The target is a chemoreceptor zinc-binding domain-containing protein from Rhodospirillales: MIDISKARLVHLRWLLQLEKKIRHESAPALESCRTCELGKWIYSEALEKYSAYPEISFLEKRHRHFHETADILVKLFSERNFVEAEVALDELKRDSQDLIFMLTMFEYRYTGFNETS

The starting antibody Fv, with VH and VL each numbered sequentially, is: VH: EVQLVQSGAEVKKPGASVKVSCKASGYTFTRNNMHWVRQAPGQGLEWIGGIIPREGIAKYRQKFQGRVTMTADTSTSTVYMELSSLRSEDTAVYYCARIQIHRTEKAVSDYFDVWGQGTLVTVSS VL: DVQVTQSPSSLSASVGDRVTITCRSSQSNDKYEDHNFLSWYLHKPGKAPQLLIYENSKRASGVPDRFSGSGSGTDFTLTISSLQPEDFATYYCMQFVVPVVTFGQGTKVEIK

All structures and binding outcomes here are computational predictions, and none has been measured.

The first variant is VH I52->F + VL V97->W. In the starting design, VH I52 lies against target F101, T104, M105 and Y108, and VL V97 meets target F58. The variant is predicted to bind more tightly and becomes the reference, the design on which further mutations are made. Both new residues keep the same partners, while VH E55 trades a salt bridge with target R8 for a hydrogen bond to target Y108. The aromatic rings may cover these largely nonpolar helical surfaces better, but this comparison cannot separate their effects.

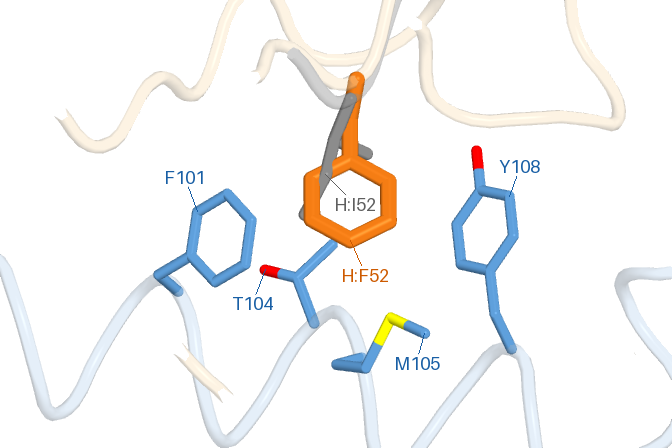
VH I52->F is shown with the old side chain in gray, the new one in orange, and target F101, T104, M105 and Y108 in blue. Dashes in these pictures mark polar contacts in a single prediction; the discussion ignores those that don't recur across predictions.

VH N32->Q lengthens a CDR-H1 residue that only grazes target Y108 and N114. The result is expected to be a weaker binder, so the reference stands. Glutamine makes the same marginal contacts, and packing is lost elsewhere, including that of VH I101 on target M105. The extra methylene may displace neighboring residues.

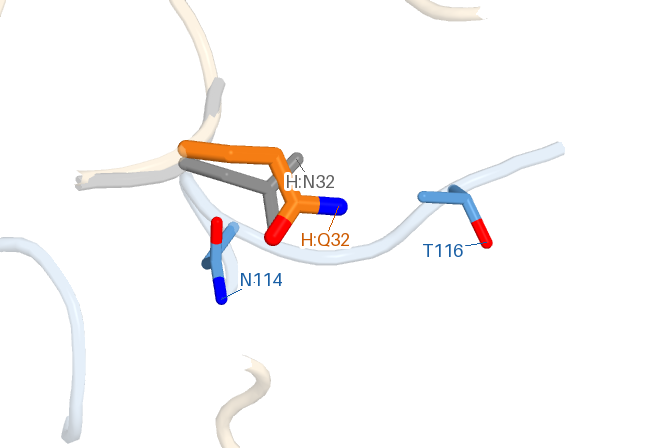
VH N32->Q is shown near target N114 and T116.

VH I99->L + VH H102->R alters CDR-H3, where the isoleucine brushes target M105 and the histidine rests on target T116. This pair is predicted to bind more tightly and is carried forward. Leucine remains at the fringe of target M105, and arginine finds no lasting partner, so the contacts do not explain the gain.

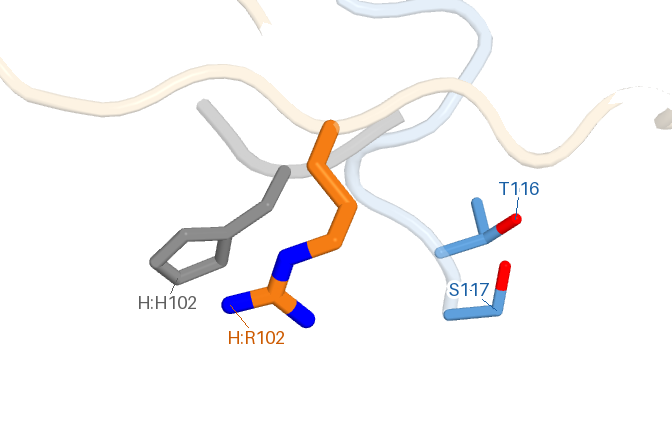
VH H102->R is shown with target T116 and S117.

VH N32->V + VH N33->Y replaces adjacent asparagines, the first in faint contact with target Y108 and the second with target F101 and M105. The variant is expected to be a much weaker binder and is discarded. Valine stays peripheral, but tyrosine presses against target F101, M105 and Y108 and hydrogen-bonds to the target M105 backbone. Meanwhile, VH F52 loses target F101 and M105. The tyrosine may crowd the phenylalanine off its site, although the valine could share the blame.

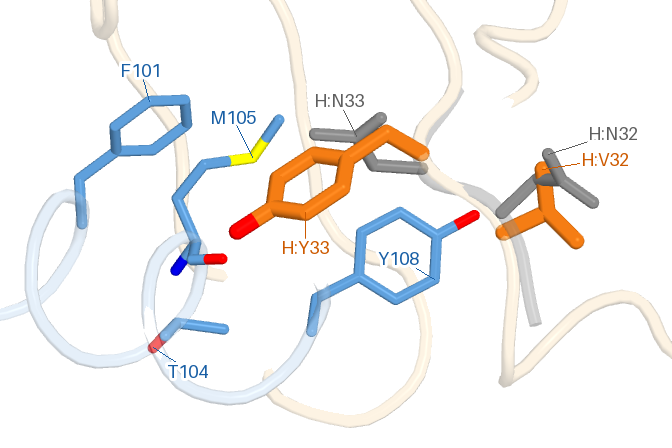
VH N32->V + VH N33->Y is shown with target F101, T104, M105 and Y108.

VH T104->K puts a positive charge at a CDR-H3 position that scarcely reaches target Y53. Predicted to bind more tightly, this variant becomes the reference. The lysine is just as peripheral, but its loop rearranges: the VH R102 backbone hydrogen-bonds to target R109, and the VH K106 backbone to that of target A52. Some other contacts lapse, including VL W97 on target F58. The benefit probably comes indirectly, through the seating of the loop.

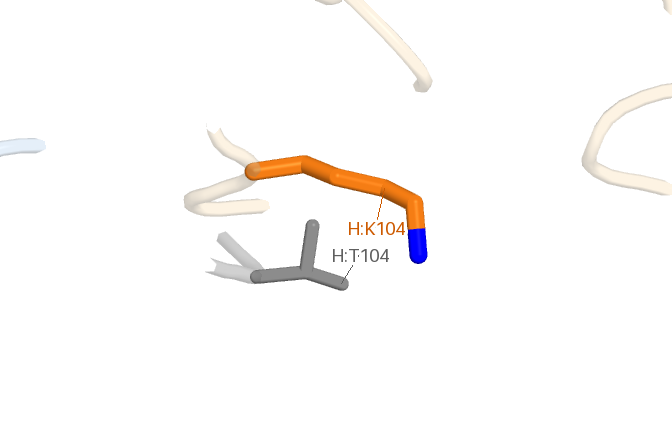
VH T104->K is shown with no target residue close enough to draw.

VH N33->M places a flexible, nonpolar side chain where asparagine lightly touches target F101 and M105. The variant is expected to be a stronger binder, and the mutation is kept. Methionine settles against target F101, while hydrogen bonds form from VH R31 to target T116 and from VH N32 to target N114. An unbranched chain can plausibly reach the target's aromatic ring without disturbing VH F52.

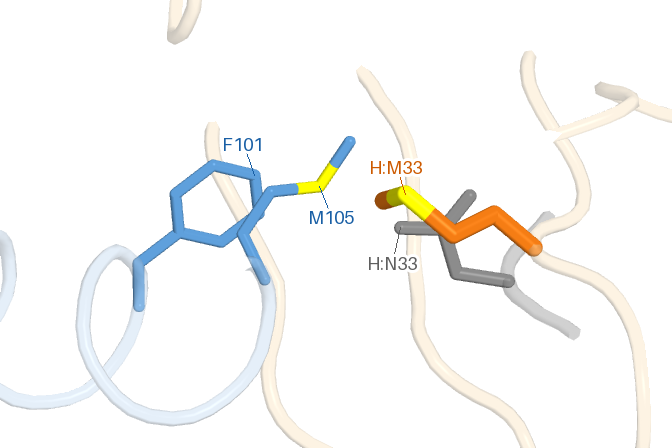
VH N33->M is shown with target F101 and M105.

VH F52->I restores the starting residue where phenylalanine covers target F101, T104, M105 and Y108. The reversion is predicted to bind more weakly, so phenylalanine stays. Isoleucine loses target M105, and VH E55 loses its hydrogen bond to target Y108, although VH R54 gains a salt bridge with target E107. This single change isolates a contribution from the ring, which probably fills the site better.

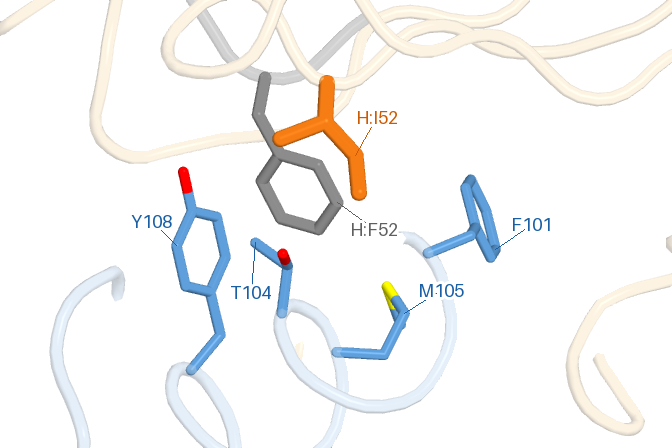
VH F52->I is shown with target F101, T104, M105 and Y108.

VH K106->F replaces a CDR-H3 lysine that skims target A52. A weaker binder is expected, and the lysine is retained. Phenylalanine lies against target Y53, but VH R31 and N32 lose hydrogen bonds to target T116 and N114, and VH R54 leaves target F113. The new packing may come at the price of a poorer fit elsewhere.

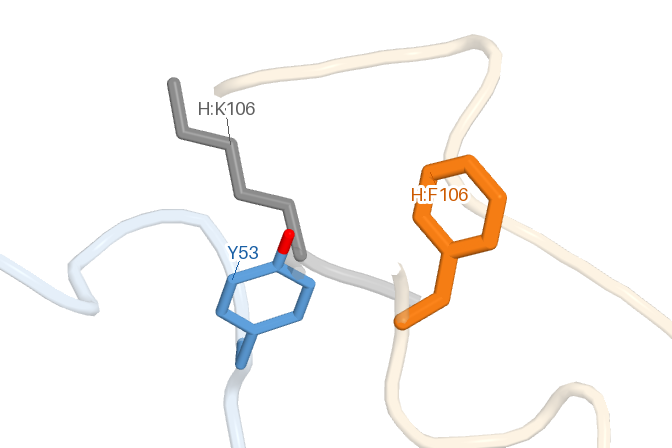
VH K106->F is shown with target Y53, the old binder overlaid on the new pose.

VH R31->Y + VH N32->G changes neighboring polar residues of CDR-H1. The arginine lies along target F113, T116 and S117 and hydrogen-bonds to target T116, while the asparagine bonds to target N114. This variant is predicted to bind more weakly and is set aside. Both replacements merely graze target Y108, and VH I101 also loses its hold on target N114. Loosening of the target's C-terminal segment is a likely cause, though neither mutation can be singled out.

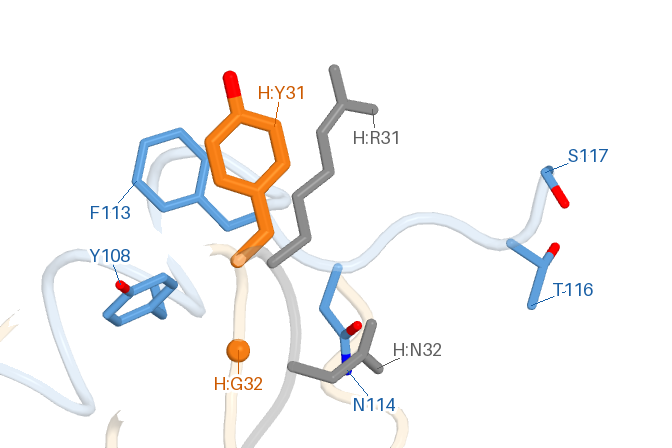
VH R31->Y + VH N32->G is shown with target Y108, F113, N114, T116 and S117.

VH A58->S adds a hydroxyl to a CDR-H2 residue at the edge of target F101. Predicted binding is essentially unchanged, and the reference stands. Serine stays marginal, while VH N32 loses its hydrogen bond to target N114 and VH I101 its packing there. Those particular contacts therefore seem dispensable in this setting.

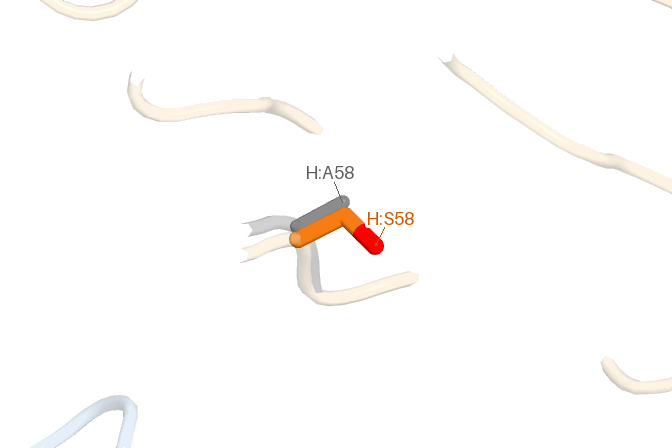
VH A58->S is shown with no target residue within drawing range.

VL P99->G removes a CDR-L3 ring that rests on target F101. The variant is expected to bind about as well as the reference, which keeps proline. Glycine hardly reaches target F101, and VL V98 leaves target E55, suggesting that this packing contributes little.

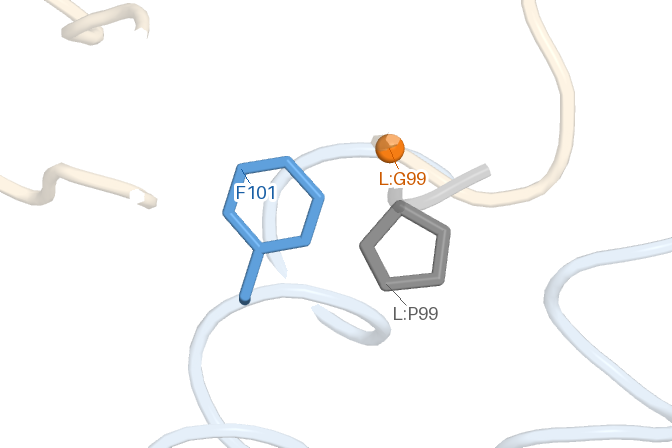
VL P99->G is shown with target F101.

VH T30->Y enlarges a CDR-H1 residue in slight contact with target Y108 and F113. The prediction is for similar binding, so threonine remains. Tyrosine does lie against target F113, but perhaps buries too little surface to matter.

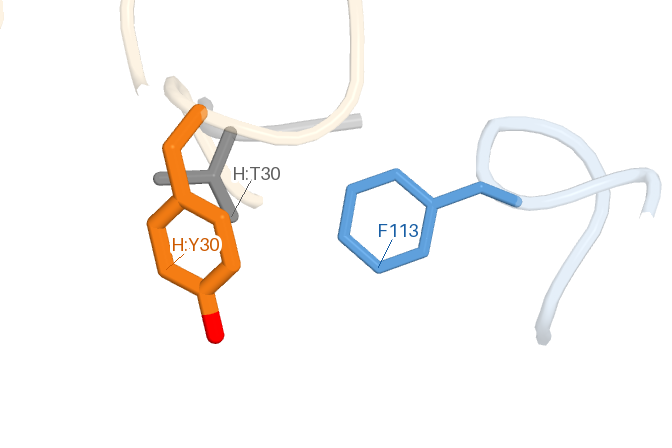
VH T30->Y is shown with target F113.

VH R103->D + VL F96->M changes both chains. The arginine hydrogen-bonds to the target Y110 backbone, touches target G112 and bonds through its own backbone to target E115; the phenylalanine sits against target M105. Binding is predicted to be about the same, and neither mutation is adopted. Both new residues make only glancing contacts. The original side chains may add little, unless opposing effects cancel.

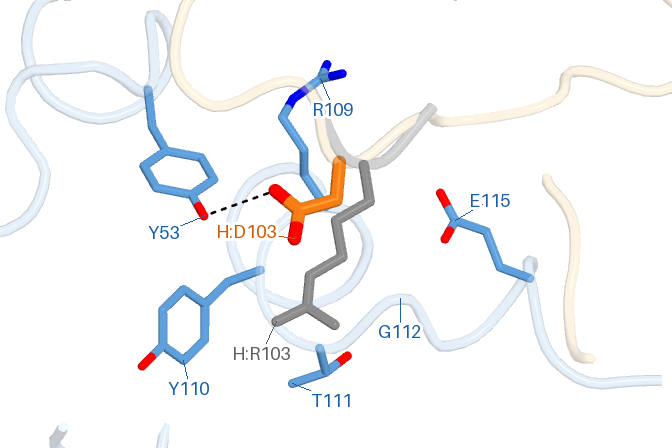
VH R103->D is shown with target Y53, R109, Y110, T111, G112 and E115.

VH E105->K reverses the charge of a CDR-H3 residue that brushes target A52 and Y53. The variant is expected to be a comparable binder, and glutamate stays. Lysine has no persistent partner, and the VH R103 backbone loses its bond to target E115. Such tolerance is consistent with a side chain that mostly faces solvent.

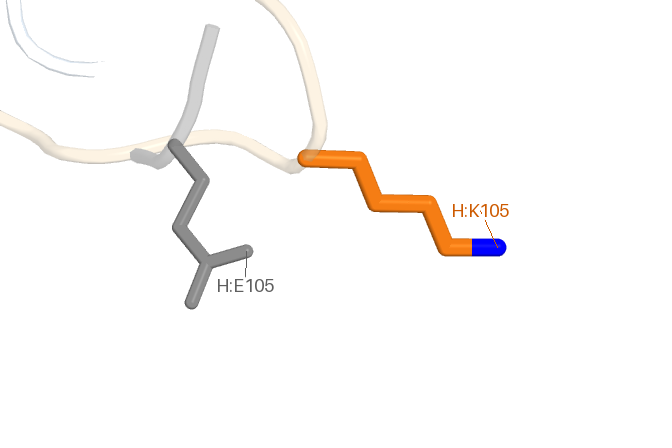
VH E105->K is shown with the old binder overlaid on the new pose and no target residue near enough to draw.

VH M33->L introduces branching where methionine lies against target F101. The variant is predicted to bind more weakly, so methionine is retained. Leucine touches both target F101 and M105, but VH N32 and I101 lose their contacts with target N114, including the VH I101 backbone hydrogen bond. The less adaptable side chain may shift the adjoining loops, which suggests that shape matters here as well as hydrophobicity.

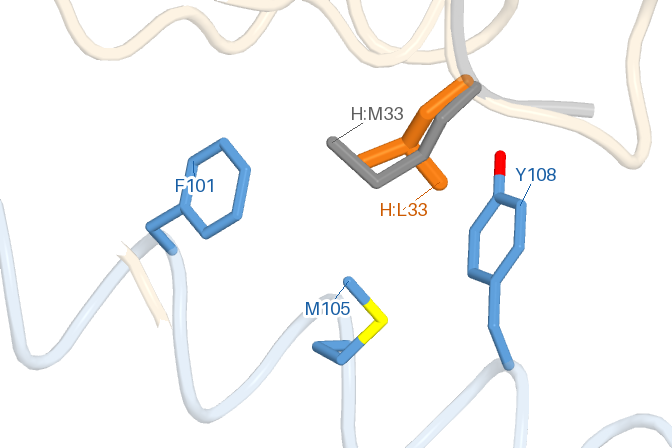
VH M33->L is shown with target F101, M105 and Y108.

The best design overall carries VH N33->M + VH I52->F + VH I99->L + VH H102->R + VH T104->K + VL V97->W and is predicted to bind far more tightly than the starting Fv. Its sequence is: VH: EVQLVQSGAEVKKPGASVKVSCKASGYTFTRNMMHWVRQAPGQGLEWIGGIFPREGIAKYRQKFQGRVTMTADTSTSTVYMELSSLRSEDTAVYYCARLQIRRKEKAVSDYFDVWGQGTLVTVSS VL: DVQVTQSPSSLSASVGDRVTITCRSSQSNDKYEDHNFLSWYLHKPGKAPQLLIYENSKRASGVPDRFSGSGSGTDFTLTISSLQPEDFATYYCMQFWVPVVTFGQGTKVEIK

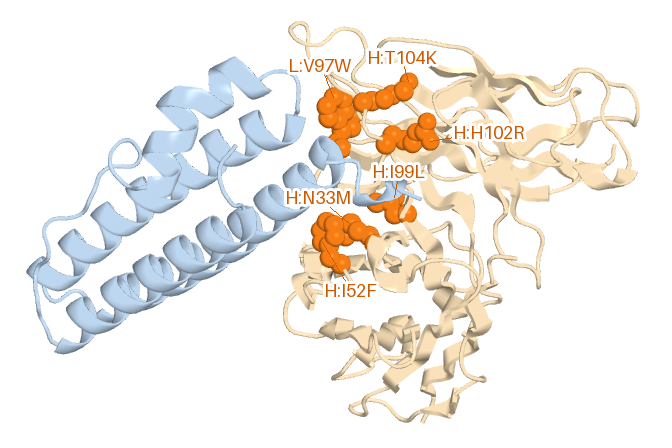
The final complex is shown with the target in pale blue, the binder in pale orange and the mutated side chains as orange spheres.

The predictions favor a binder that fits closely over the helical face formed by target F101, T104, M105 and Y108. That means phenylalanine over isoleucine at VH 52 and a flexible, unbranched methionine at VH 33, with nonpolar support from VH I57 and I101. Modelled salt bridges from VH K59 to target D98 and from VH D110 to target R109 flank this patch, although no variant tests them.

The predictions also favor keeping polar VH R31 and N32 against the target segment from F113 to S117. In CDR-H3 they prefer lysine at VH 104 and the combination of VH L99 and R102, apparently for indirect reasons. The changes to avoid are leucine at VH 33, glutamine at VH 32, phenylalanine at VH 106, VH Y31 with G32, and above all VH V32 with Y33. Against this target, extra packing at one position is not expected to help when it unseats the surrounding loops.